# Editing a minibinder against an HTH cro/C1-type protein

The target is an HTH cro/C1-type domain-containing protein from Listeriaceae.

Target sequence: MPDLSGRLTVLREKQGWSKAETARRLGLKAPSTYGNWEYGIREPDLDTVRHIATLFDVSVDYLIGQNSEPSYKPVTTKEKNDIAKRIEKIIEDLRYEEHQHLNGEYLQEETSEFLMDSLEFTLKQARKLNS

Starting binder sequence: SEDDDEDEGSEEGLAFQADLREMLKESADKLEELSAEGEYSLEAEGEVLLPLLVKLIKKHPKRIGRMRRMVAKLYGDEFKDDLFERYEEAMQ

Predicted complex (target, then binder):
Amino acid sequence: MPDLSGRLTVLREKQGWSKAETARRLGLKAPSTYGNWEYGIREPDLDTVRHIATLFDVSVDYLIGQNSEPSYKPVTTKEKNDIAKRIEKIIEDLRYEEHQHLNGEYLQEETSEFLMDSLEFTLKQARKLNS
Amino acid sequence: SEDDDEDEGSEEGLAFQADLREMLKESADKLEELSAEGEYSLEAEGEVLLPLLVKLIKKHPKRIGRMRRMVAKLYGDEFKDDLFERYEEAMQ
């Protein structure tokens, strides 16, 4: 599936892993086995697709092209309702993602820094109150 | 970038991509056989790749730099250096 090759590349690069490192994490003896998946020469079997989905924390549906956007591996209801994890994700996006918008306009650096600092402080206080 | 040849969409670039895909398929077949027999090793991978690389680069000599980079990215610099030293010996 052509979507699998591109999605593997994106997911691996987001983790900062080489193809060889990714192959090791999947228990593959040959780096070329993984490389061939990214180049579209081979496709992994279903058991391997499940291991890949677990490794990258995404859904099988995303990997096989059933979804057009990165669908998370089904997060547990507990994780999905974890406010701290959601806020941490927003902070991470502000820090590392480009082309963020606020109300449909490009997010300026000063506004991004303000949001990051404010959310970090708010999260720290919320954890203290809830402990 | 150095990985993005400006003629990738040309007939020459498309021919290289098709030949590269065939090389990768042939090597994958051979390595899967070795793995099924319990005989895979990184050395065996180099033995499989060398004659295929010679054939590919003889047909596409301007692509040797791209092949060096691809091999280095996948296998590391030591493997790349060893493989291409053996390639140069084979071409003499």

Nothing here is measured at the bench: every structure and outcome is a computer prediction.

## The first helix and the surrounding positions

What does Ala28Asp do in the binder's first helix? Computed binding drops sharply. Ala28 only grazes the target's Asn36 and Arg42, and with aspartate there the binder has no reliable predicted placement. A nearby arginine might seem to invite an acid, but this spot may be too tight for a larger, charged group.

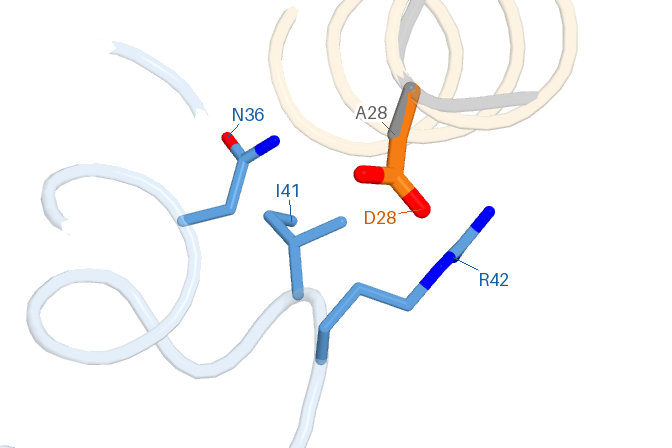
Ala28Asp overlaid on the parent's pose, with the old side chain gray, the new one orange, and target Asn36, Ile41 and Arg42 blue. The close-ups each come from a single predicted structure, whose polar contacts are dashed; the text counts only contacts that most of the models share.

How about Asp29Pro together with Glu45Lys, in the second helix? The pair brings a large predicted loss. In the parent, Asp29 forms a salt bridge with target Arg42 and Glu45 hydrogen-bonds to target Ser32; the variant cannot be placed with confidence. Proline can disrupt a helix and lysine reverses a charge, so either edit could be responsible.

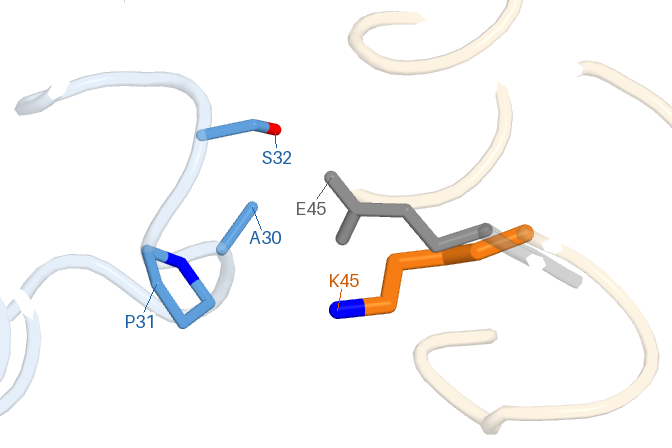
Glu45Lys overlaid on the parent's pose, beside target Ala30, Pro31 and Ser32.

What happens with Asp29His alone? It comes out far behind in the prediction, with no dependable binding arrangement. Histidine is bulkier than aspartate and lacks its negative charge, which probably makes it a poor partner for target Arg42.

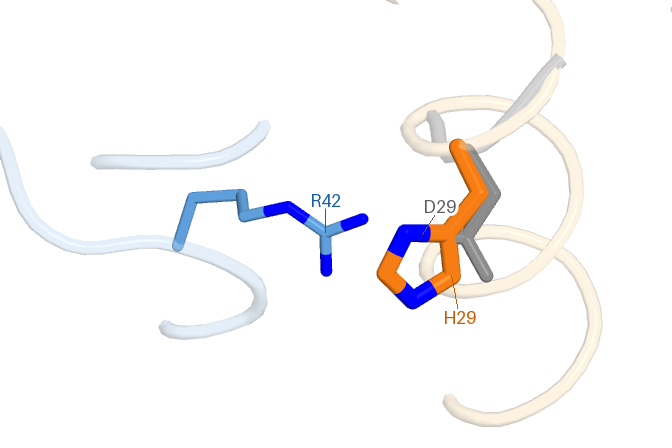
Asp29His overlaid on the parent's pose, next to target Arg42.

Does Asp81Glu, in the fourth helix, make a difference? Computed binding holds steady. Neither side chain keeps up a contact with the target, and the charge is conserved. The parent retains Asp81.

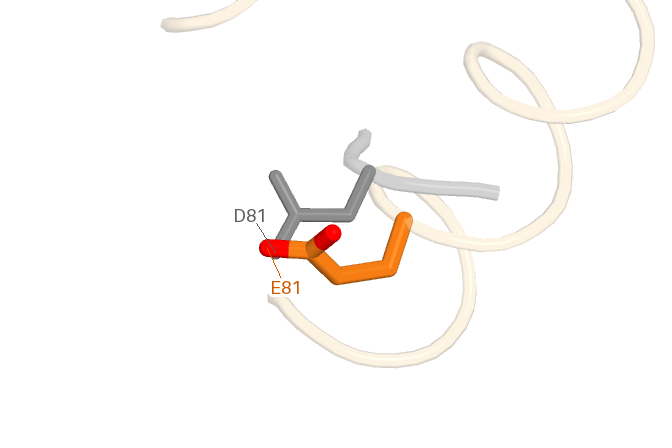
Asp81Glu, with no target residue near enough to draw.

What follows from Tyr75Ser in the third helix? The modelled interface deteriorates badly. Tyr75 only brushes target Ser32, yet serine leaves the binder's placement uncertain. So light a contact does not explain the loss, though the ring might support the binder's own packing.

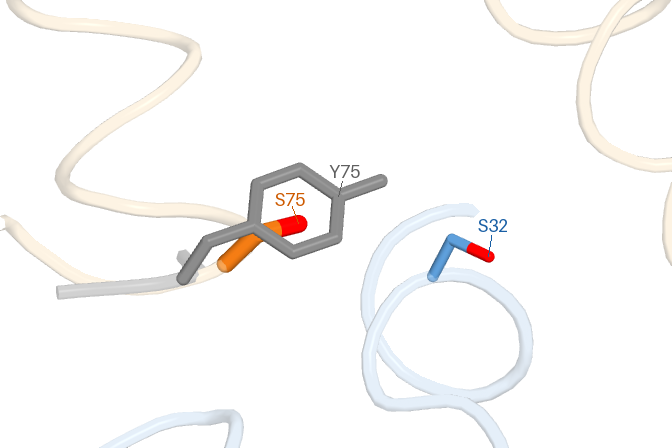
Tyr75Ser overlaid on the parent's pose, near target Ser32.

How does Leu24Trp fare, back in the first helix? This step is a large predicted loss. Leu24 rests against target Tyr39 and Ile41, and no convincing complex emerges with tryptophan. The patch appears to suit a medium-sized hydrophobic side chain, with little room for a double ring.

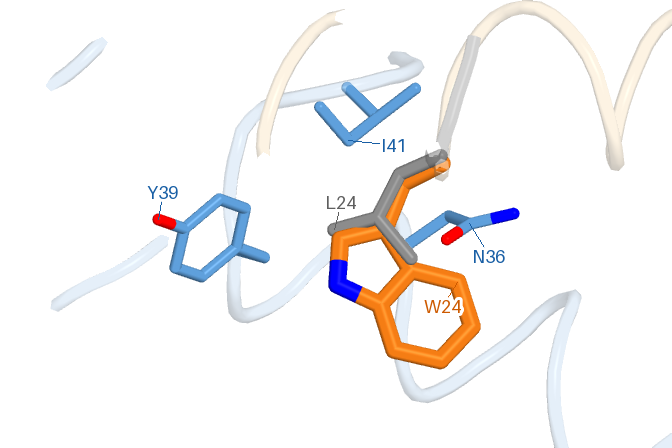
Leu24Trp overlaid on the parent's pose, with target Asn36, Tyr39 and Ile41.

## Around the target's Lys19 and Ser32

What if Asp29Asn is combined with Leu74Phe in the third helix? The prediction is about level, so the starting design remains the parent. Asn29 replaces the salt bridge to target Arg42 with a hydrogen bond. Phe74 lies against target Lys19 and Ser32, as leucine does, but trades Pro31 for Gly35. Binder Leu42 and Tyr75 also settle against target Pro31 and Ser32, respectively. A compact polar residue may suffice at position 29, although the edits could be offsetting each other.

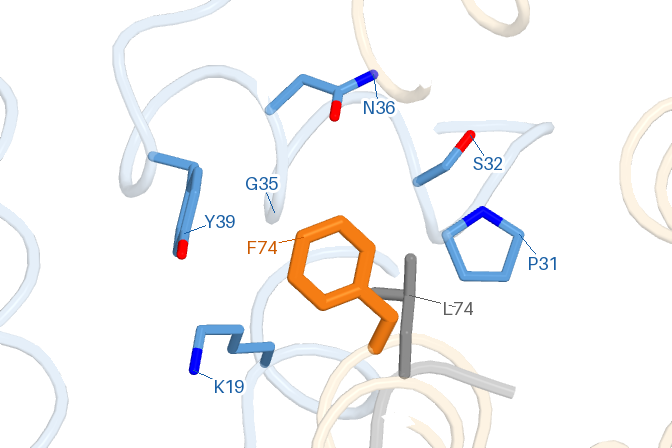
Leu74Phe among target Lys19, Pro31, Ser32, Gly35 and Tyr39.

What does reversing the neighboring charge with Lys73Asp do? Computed binding goes up strongly, and this variant becomes the parent. Lys73 has no lasting contact with the target, whereas Asp73 sits against target Lys19 and forms a salt bridge with it. Its backbone also hydrogen-bonds to the backbone of target Lys19 and Ala20. Replacing repulsion with attraction plausibly lets the two chains draw close enough to pair.

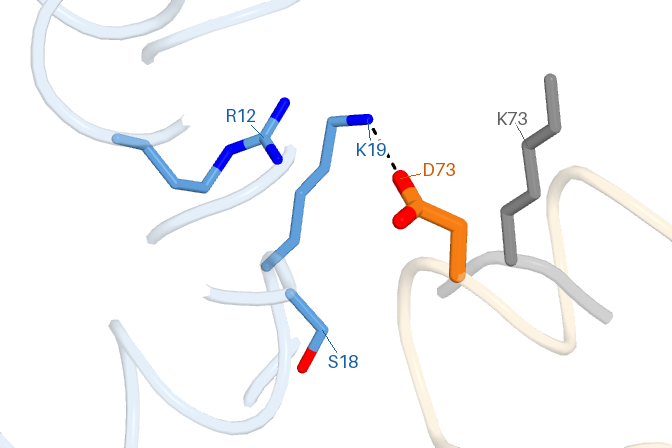
Lys73Asp with target Arg12, Ser18 and Lys19.

How does the new parent respond to Glu45His? Computed binding goes down, and Glu45 stays. Its hydrogen bond to target Ser32 dwindles to a faint touch with histidine. Some packing appears elsewhere, but binder Met70 loses contact with target Tyr39, and binder Leu74 with target Lys19 and Ser32. The glutamate may help set how the whole binder sits.

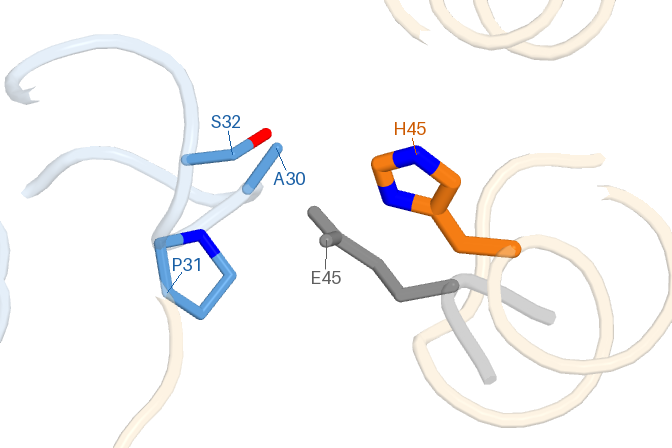
Glu45His beside target Ala30, Pro31 and Ser32.

What comes of Leu31Val and Ser35Met, both in the first helix? Together they give a predicted gain and are carried forward. Position 31 remains marginal, with valine skimming target Ala30 as well as Ser32. Met35 leans on target Ala30, where serine has no stable contact. That longer nonpolar reach is a plausible cause, but neither edit is tested alone.

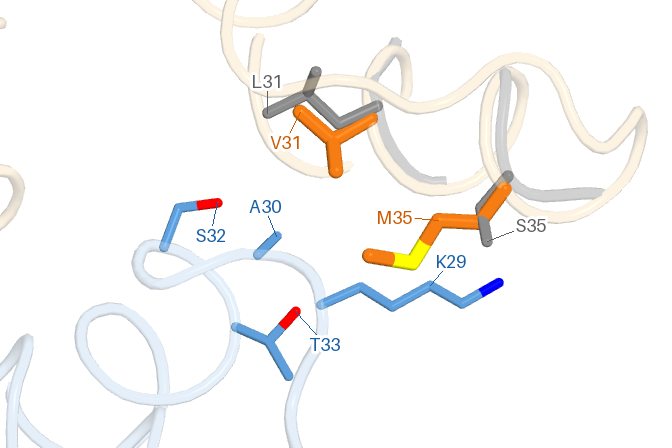
Ser35Met and Leu31Val with target Lys29, Ala30, Ser32 and Thr33.

And Leu74Asp, which swaps a hydrophobic residue for an acid? The modelled interface improves, and the edit joins the parent. Leucine's packing against target Lys19, Pro31 and Ser32 gives way to a salt bridge with Lys19, plus a hydrogen bond and packing with target Tyr39. Binder Asp73 also gains contact with target Ser18 and adds to its backbone bonding with Lys19 and Ala20. This site seems to accept hydrophobic residues but to prefer one that complements its charged and polar groups.

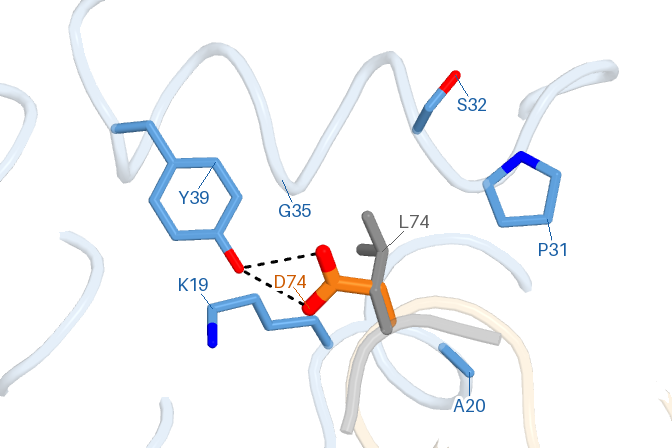
Leu74Asp among target Lys19, Ala20, Pro31, Ser32 and Tyr39.

## Across the first and third helices

Where do Ala28Tyr and the loop edit Gly76Leu lead? The variant lands far behind the parent in the prediction. Tyr28 makes fuller contact than alanine, pressing against target Ser32, Thr33, Asn36 and Arg42 and hydrogen-bonding to Thr33, but binder Met70 comes off target Tyr39. Position 76 hardly reaches target Ala20 either way. The ring may wedge the surfaces apart, or the loop may need glycine's flexibility.

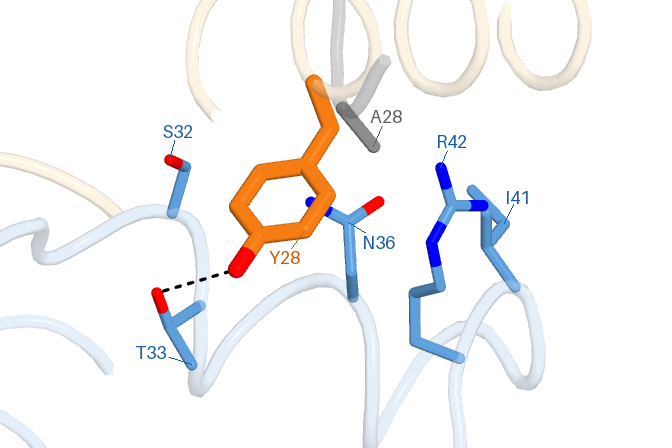
Ala28Tyr with target Ser32, Thr33, Asn36, Ile41 and Arg42.

What happens when Asp73Lys restores the starting residue? The result is a predicted loss, so Asp73 remains. The salt bridge to target Lys19, the backbone bonds to Lys19 and Ala20 and the contact with Ser18 all disappear, leaving a glancing touch on Lys19. The binder's Asp74 apparently cannot do the work of both acids.

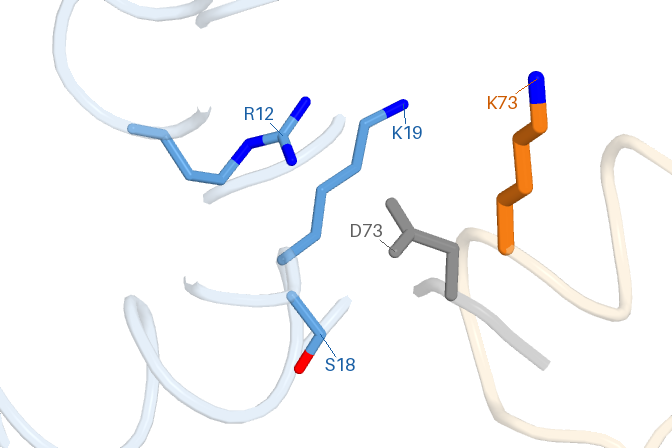
Asp73Lys with target Arg12, Ser18 and Lys19.

Do Arg21Gln and Lys25Asn, in the first helix, shift the balance? Computed binding is essentially unchanged, and the parent stands. Arg21 hydrogen-bonds to the backbone of target Tyr39 and Gly40 and lies along Ile41, while glutamine only grazes Ile41. Position 25 exchanges packing against target Ile41 for a hydrogen bond to Arg42, which may compensate.

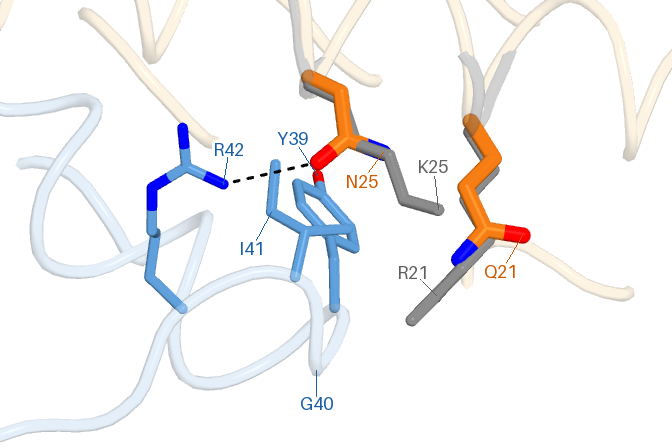
Arg21Gln and Lys25Asn with target Tyr39, Gly40, Ile41 and Arg42.

What about Arg21Tyr by itself? It roughly ties with the parent in the prediction and is not kept. Tyrosine preserves the contact with target Ile41 without arginine's hydrogen bonds to the target backbone, suggesting that those bonds are dispensable.

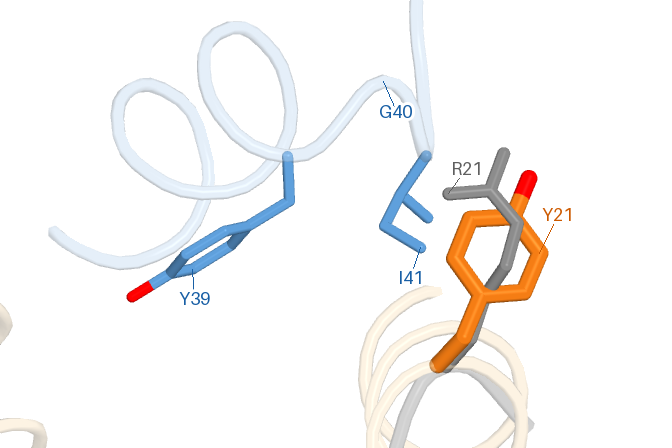
Arg21Tyr beside target Tyr39, Gly40 and Ile41.

How do Ala28Glu and Tyr75Arg perform together? The modelled interface deteriorates, and both are dropped. Glu28 goes beyond alanine's light touch, hydrogen-bonding to target Ser32 and Asn36 and resting against Asn36 and Arg42. Meanwhile, Tyr75's packing against target Pro31 and Ser32 fades to slight contact with arginine. Either edit could be costly, since each position also shows a predicted loss when changed alone to another residue.

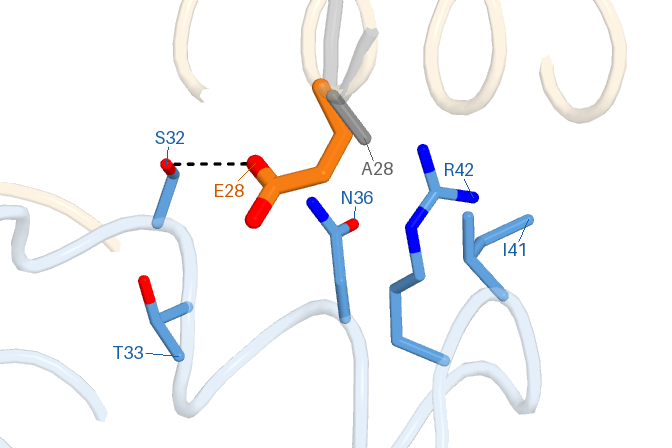
Ala28Glu with target Ser32, Thr33, Asn36, Ile41 and Arg42.

Does Phe16Tyr, earlier in the first helix, have an effect? Computed binding stays about where it is. Neither ring engages the target consistently, so the added hydroxyl presumably has no partner there. The parent keeps Phe16.

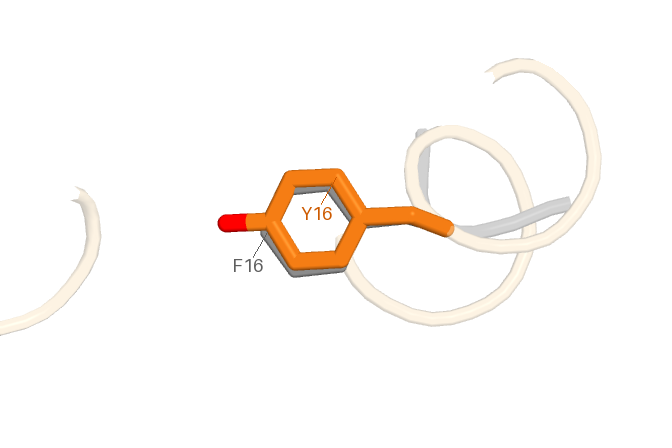
Phe16Tyr, with no target residue close enough to show.

## The interface as a whole

The best design carries Leu31Val, Ser35Met, Lys73Asp and Leu74Asp. It comes out far ahead of the start in the prediction, with a confidently modelled interface.

Its sequence is: SEDDDEDEGSEEGLAFQADLREMLKESADKVEELMAEGEYSLEAEGEVLLPLLVKLIKKHPKRIGRMRRMVADDYGDEFKDDLFERYEEAMQ

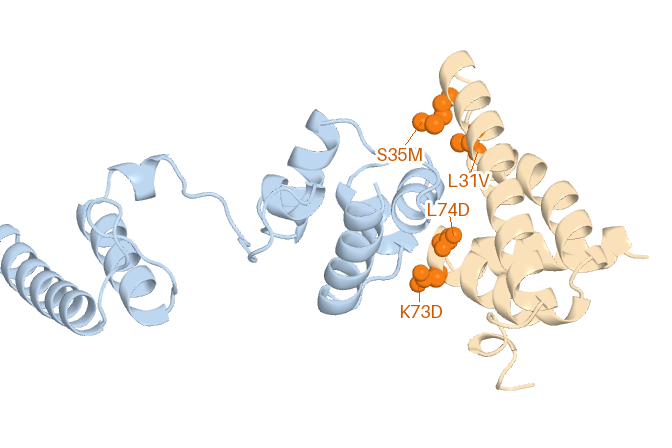
The final complex, with the target pale blue, the binder pale orange, and side chains that differ from the start as orange spheres.

The predictions favor, most clearly, aspartates at binder positions 73 and 74, both facing target Lys19. One also pairs with the target's backbone, and the other hydrogen-bonds to its Tyr39. Binder Asp29 and Glu32 offer a second acidic pair to target Arg42, although asparagine at 29 is tolerated alongside Leu74Phe. Glutamate at 45 supplies a hydrogen bond to target Ser32.

Around these polar anchors, the favored design packs Leu24 against target Tyr39 and Ile41, and Met70 against Tyr39. Binder Met35, Tyr40, Leu42 and Tyr75 cover the target's stretch from Lys29 to Ser32 with nonpolar and aromatic side chains. Positions 32, 40, 42 and 70 are never varied, so their roles rest on modelled contacts alone. Binder positions 16, 21, 25 and 81 tolerate the edits tried.

The predictions argue against lysine at 73, tryptophan at 24, histidine at 29 or 45, the combination of Pro29 and Lys45, and giving up the tyrosine at 75. They also favor keeping alanine at 28: every variant with a larger residue there falls behind, even when that residue makes more contacts.